The target was a bacterial DUF6948 domain-containing protein, possibly a single domain of it, and the binder was an 88-residue miniprotein.

Target sequence: MTTQQQENQQGRPVLVTTAHRGVFFGYANATDGETITLTRARLCVYWSPKLRGFMGLAAHGPDADCRIGPAADITLRAITSVVEVAAEAVARFEAAPWR

Starting binder: GVYDPPERYGRNPDIDLLARRIEEAVRNGRNLALEVEVKDPHEFYDKLEEELRKKLSPEEMRRLGVTLDLEEAPEGYLRVEIYVFVFQ

The predicted pose of the binder on its target:
């Protein structure tokens, strides 16, 4: 895929947390509003304690001890944080099996 | 806050009991926090999800959010805080 094709089909990769303690990996074009729309968003159901919280999940990405849900588009409310996802972590999120 | 203090079920809880509690919370529009201890979170969540699919409609399942916070506990257990919420 070309860089231009990726920009047209997905936004910036982010991890978004909510007041309900939801943690979502997805792609956003805008993160500065009261709501955030993510495309191909995946709920991070749980991750290994060794990652040391969602900040570590954003830095490293999921491994076999994590559970990442199926992709869907979603608009999130009650945002508590937006975290940039490291390039190697993005690769791991994209490779993570559904479930 | 958003959750009342977690309801605690101890080690190796009855999965059907947990699923019924979650069903009640979802149907009453309430956020729910639970705490359990298990050795295998994958097996635990697979079983919980299977029971939830038996009790909730496909639409309810699509609107259901569940996040688990995992912490190490003695004797090879993981302490699992379960946060249940419903997307609008």
């Amino acid at each position: 895929m070309t860089t231009q094709q990726q920009e047209n089909q997905q936004g910036r990769p982010v991890l978004v947390t909510t007041a309900h303690r939801g943690v979502f990996f997805g792609y956003a074009n805008a993160t500065d509003g009261e709501t955030i729309t993510l495309t191909r968003a995946r709920l991070c159901v749980y991750w290994s304690p060794k990652l040391r919280g969602f900040m570590g999940l954003a830095a490293h990405g999921p491994d076999a001890d994590c559970r990442i849900g199926p992709a869907a588009d979603i608009t999130l409310r009650a945002i508590t944080s937006v975290v940039e996802v490291a390039a190697e972590a993005v690769a791991r999120f994209e490779a993570a099996p559904w479930r | 806050g958003v959750y009342d203090p977690p309801e605690r079920y101890g080690r190796n809880p009855d999965i059907d009991l947990l699923a019924r509690r979650i069903e009640e919370a979802v149907r009453n529009g309430r956020n729910l926090a639970l705490e359990v201890e298990v050795k295998d979170p994958h097996e635990f969540y697979d079983k919980l999800e299977e029971e939830l699919r038996k009790k909730l409609s496909p639409e309810e399942m699509r609107r259901l959010g569940v996040t688990l916070d995992l912490e190490e506990a003695p004797e090879g257990y993981l302490r699992v805080e379960i946060y249940v919420f419903v997307f609008q």

The site on the target took in the stretch from Ala19 to Phe24, Ile74, a loop from Leu43 to Trp47 leading to the helical Pro49, and another loop from Ala64 to Arg67. The binder met it with its second helix, its second and third strands and both chain ends. All structures and binding effects here, however plausible, were computed and not measured.

The first candidate carried L68E, in the binder's second strand, and gave a large predicted loss. Leu68 had made a main-chain hydrogen bond with target Val45 and rested against target Tyr46. With glutamate, the binder could not be placed reliably. Glutamate has the same backbone groups, so the likely trouble was a charged side chain where a nonpolar one had fitted.

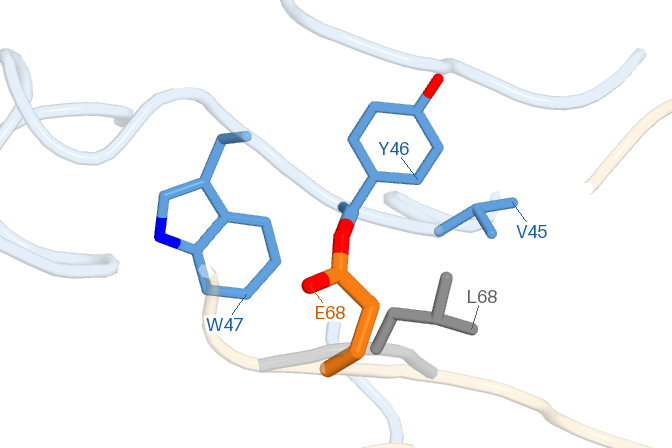
L68E beside target Val45, Tyr46 and Trp47, with the old side chain gray, the new one orange and the target residues blue. Here and below, any dashes link polar atoms that lie close in one sampled model; the description keeps to bonds found in a majority of the models.

E49L, in the second helix, left predicted affinity about the same. Glu49 had formed a salt bridge with target Arg67, which leucine only grazed, while binder Thr67 picked up a contact with target Leu43. The bridge seemed dispensable, and the starting binder remained the working design.

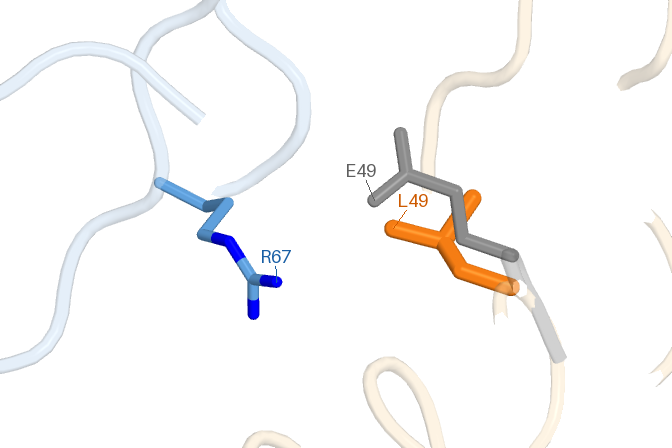
The E49L mutation with target Arg67.

Back on the second strand, L70Q was disfavored by the calculation. Leu70 had lain against target Tyr46 and Pro49, whereas glutamine kept only the proline contact. Those rings offer a largely nonpolar surface, which an amide probably covered less well.

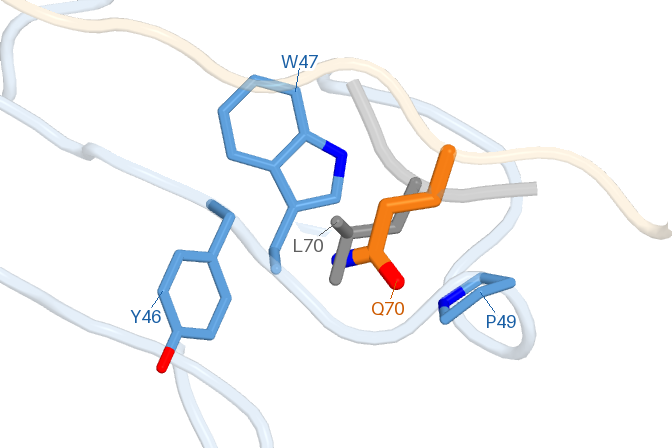
L70Q with target Tyr46, Trp47 and Pro49.

With H42F, in the second helix, the modelled interaction got weaker. His42 had touched target Tyr46 and Asp65 and hydrogen-bonded to Tyr46 and the backbone of Ala64. Phenylalanine still lay against these residues, but its ring has no nitrogen to make such bonds, which suggested that the polar atoms of histidine mattered.

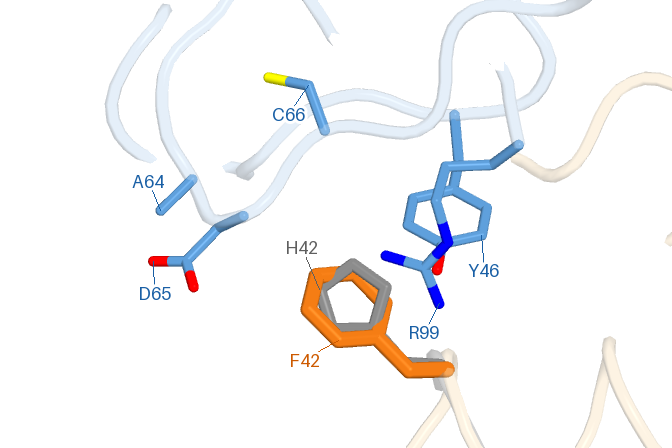
H42F among target Tyr46, Ala64, Asp65, Cys66 and Arg99.

The next candidate, V66M in the second strand, produced a large predicted gain. Valine and methionine alike only brushed target Leu43 and Val45, and the salt bridge from binder Glu49 to target Arg67 disappeared, so the contacts did not explain the result. The longer, flexible side chain may have improved the binder's own packing behind the strand. This candidate became the working design.

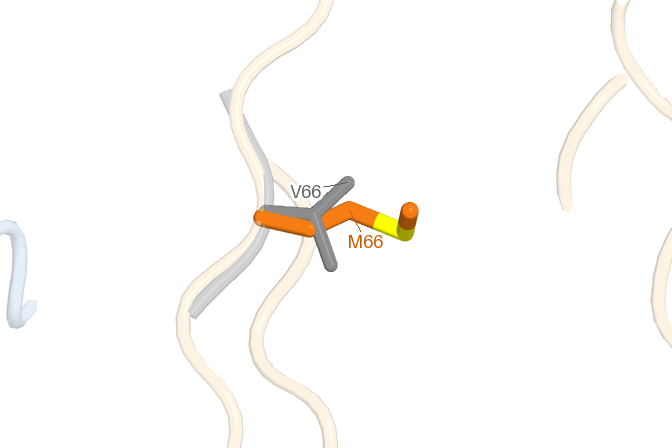
V66M, with no target residue near enough to be drawn.

Near the C terminus, F87I made no real difference to predicted affinity. Phe87 had contacted target Phe24 and Ile74, and isoleucine retained only Ile74. A smaller hydrophobic group apparently sufficed on this loop, but the mutation was not kept.

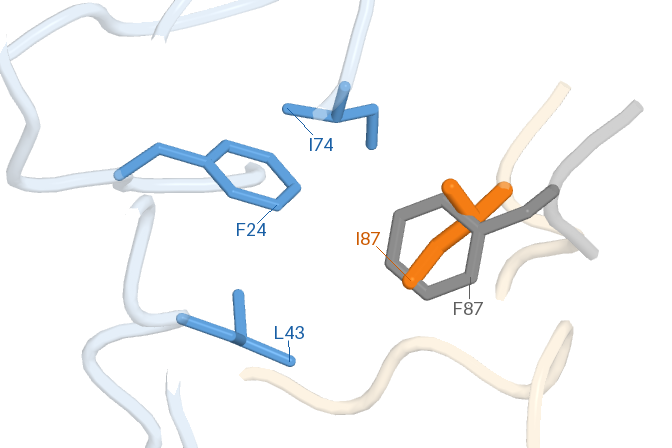
F87I with target Phe24, Leu43 and Ile74.

At the other end of the chain, Y3V lowered predicted affinity. Tyr3 had hydrogen-bonded to the backbone of target His20 and leaned on His20 and Arg21. Valine made no lasting contact, and the neighboring binder Val2 lost its hold on His20 as well. The reach and hydroxyl of tyrosine probably helped to tether the N-terminal loop.

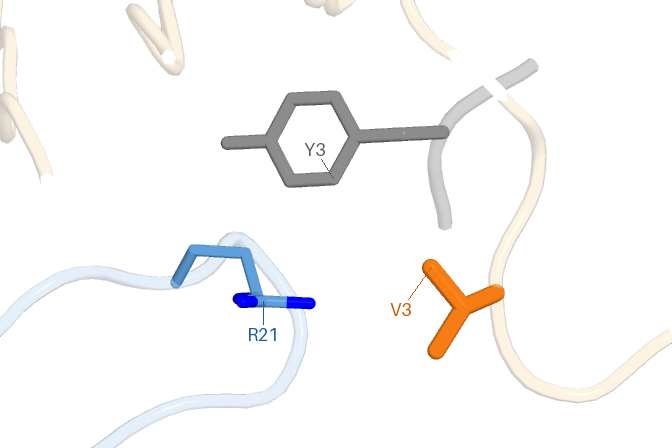
Y3V near target Arg21, with the old binder superimposed on the new pose.

L70F put an aromatic ring on the second strand and brought a predicted loss. Phenylalanine met target Tyr46 and Pro49 as leucine had, but binder His42 lost its hydrogen bond to the backbone of target Ala64. The bulkier side chain may have disturbed the fit around Tyr46, implying that shape counted here as well as hydrophobicity.

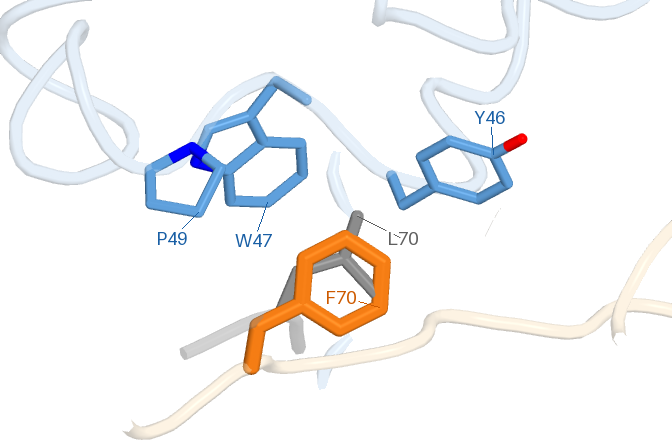
L70F alongside target Tyr46, Trp47 and Pro49.

At the same position, L70E was strongly disfavored by the calculation. Glutamate also preserved the contacts with target Tyr46 and Pro49. Elsewhere, binder Glu49 regained its bridge to target Arg67, and binder Tyr3 came away from target Arg21. The likeliest cost was stripping water from a carboxylate held against nonpolar rings, consistent with the milder predicted loss for neutral glutamine.

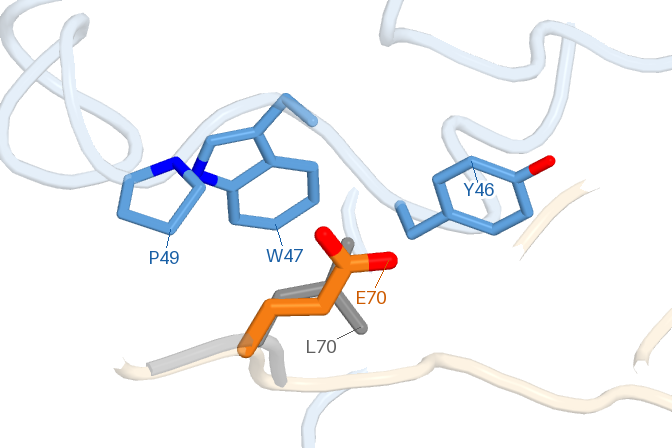
L70E shown with target Tyr46, Trp47 and Pro49.

On the third strand, Y83E made the modelled interaction much weaker. Tyr83 had rested on target Arg21, and glutamate kept that contact while adding a salt bridge. Binder Glu81 also paired with Arg21, and binder Asn31 hydrogen-bonded to target His20. However, binder Val2 and Tyr3 both let go of His20, and the Tyr3 hydrogen bond went too. The new polar pairs apparently could not make up for losing the ring and the N-terminal grip.

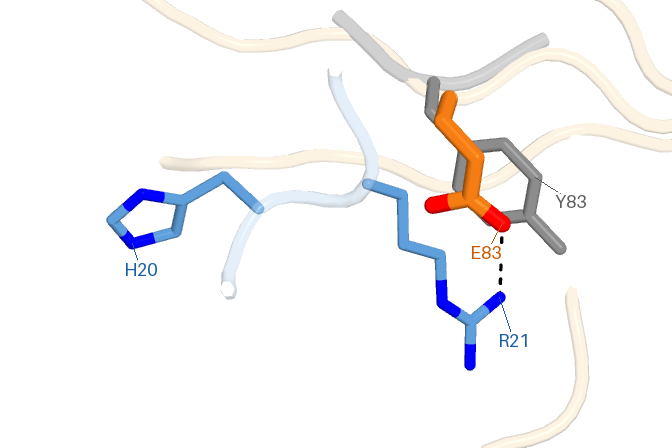
Y83E with target His20 and Arg21.

Predicted affinity was lower for F85N, further along that strand. Phe85 had covered target His20 and Gly22, while asparagine reached only His20. Binder Thr67 traded packing against target Trp47 for Arg21, and binder Tyr3 and Phe87 lost touch with target Arg21 and Phe24, respectively. Glycine leaves the backbone exposed for a flat ring to lie on, and a small amide was probably a poor substitute.

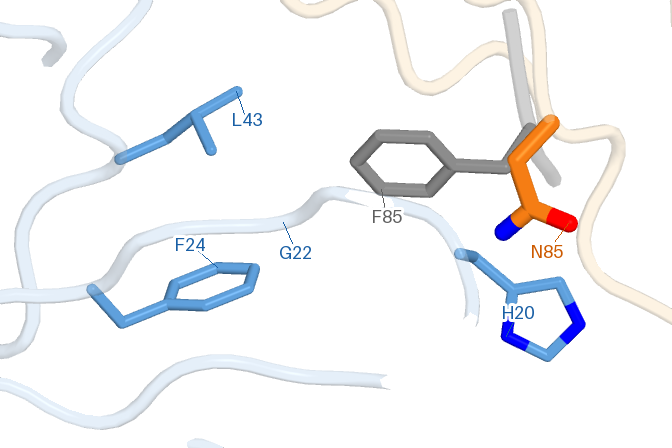
F85N with target His20, Gly22, Phe24 and Leu43.

The calculation disfavored T67I, in the second strand. Thr67 had hydrogen-bonded to the backbone of target Arg21 and touched Trp47, whereas isoleucine settled against target Gly22 and Leu43. Both residues are beta-branched and suit a strand, so the missing hydroxyl was the more plausible cause.

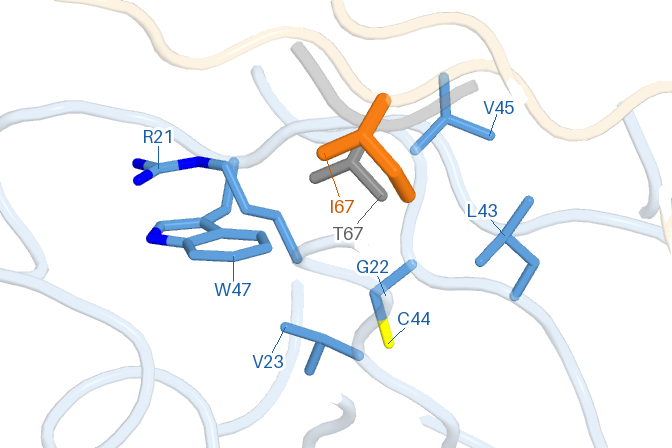
T67I amid target Arg21 to Val23, Leu43 to Val45, and Trp47.

Y83F removed a hydroxyl from the third strand, and the modelled interaction was essentially unchanged. Phenylalanine sat against target Arg21 as tyrosine had. Taken with the glutamate variant, this pointed to the ring as the useful part. The working design retained Tyr83.

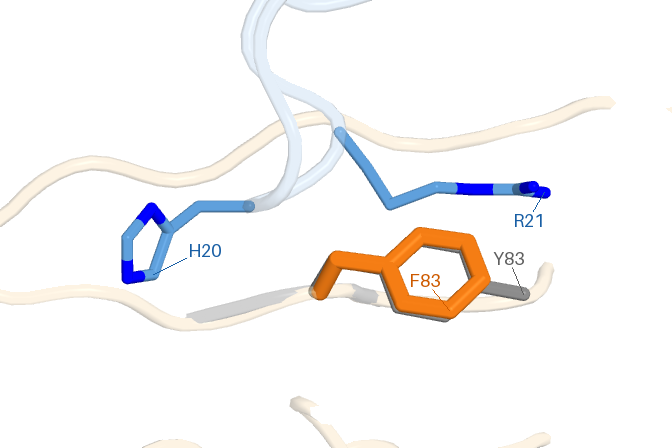
Y83F beside target His20 and Arg21.

F85W enlarged a ring on the same strand and gave a predicted gain. Tryptophan had the same target partners as phenylalanine, His20 and Gly22, so no new contact accounted for it. The broader indole may simply have covered that flat patch more fully. The mutation joined V66M in the working design.

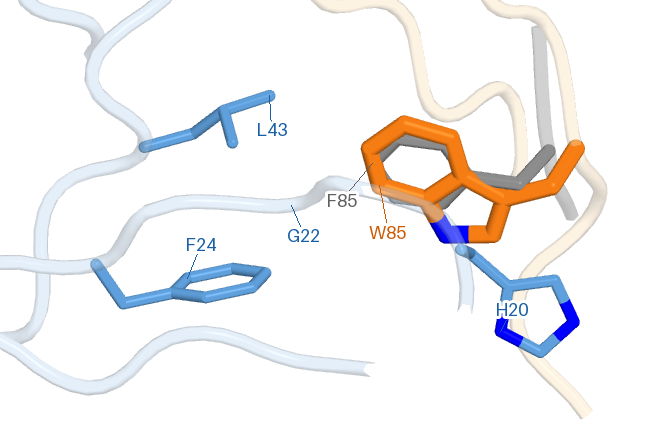
F85W alongside target His20, Gly22, Phe24 and Leu43.

From there, W85Y weakened the modelled interaction. Tyrosine still contacted target His20 and Gly22, but its hydroxyl presumably could not replace the fused ring of tryptophan. The variants at this position all fitted a preference for a broad aromatic face, and Trp85 stayed.

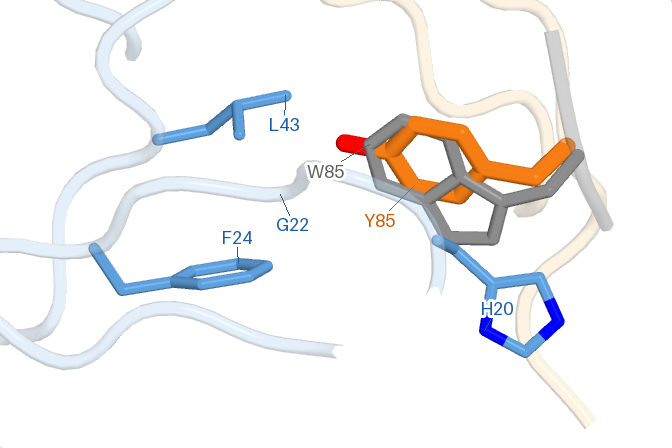
W85Y shown with target His20, Gly22, Phe24 and Leu43.

D69S, in the second strand, was about neutral in the calculation. Asp69 had formed a salt bridge with target Arg21, and serine had no consistent partner. That bridge perhaps returned little more than it cost in lost hydration, and the mutation was not carried forward.

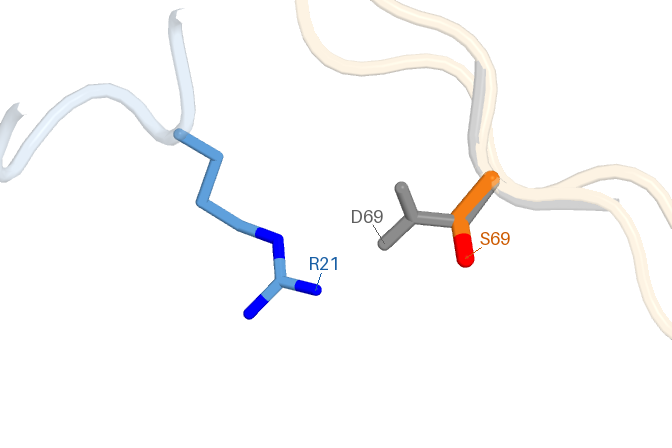
The D69S mutation with target Arg21.

The best design overall was V66M/F85W, with a confidently modelled interface and a much higher predicted affinity than the starting binder.

Final sequence: GVYDPPERYGRNPDIDLLARRIEEAVRNGRNLALEVEVKDPHEFYDKLEEELRKKLSPEEMRRLGMTLDLEEAPEGYLRVEIYVWVFQ

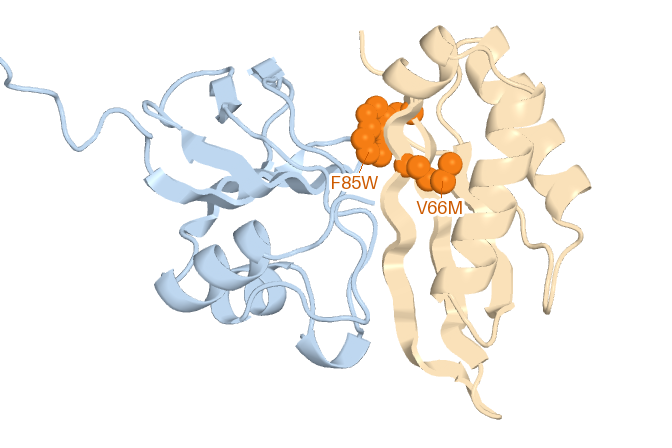
The whole final complex, with the target pale blue, the binder pale orange and the changed side chains, Met66 and Trp85, as orange spheres.

For this target, the predictions favored a binder whose second strand hydrogen-bonded to the backbone of target Val45 and laid leucines 68 and 70 on the surface formed by target Tyr46 and Pro49. Methionine was much preferred to valine at binder position 66, although it hardly met the target. Around target His20, Arg21 and Gly22, they favored aromatic binder residues: tryptophan at 85, tyrosine or phenylalanine at 83, and tyrosine at 3. They also favored keeping binder His42 and Thr67, polar residues that hydrogen-bonded to the target's backbone.

The salt bridges from binder positions 49 and 69 each appeared expendable, and position 87 accepted isoleucine. The change most to avoid, by these predictions, was glutamate at binder position 68, 70 or 83, even where it added a salt bridge. Lesser predicted losses came from an amide or a bulky ring at 70, a smaller side chain at 3 or 85, and a purely nonpolar one at 42 or 67.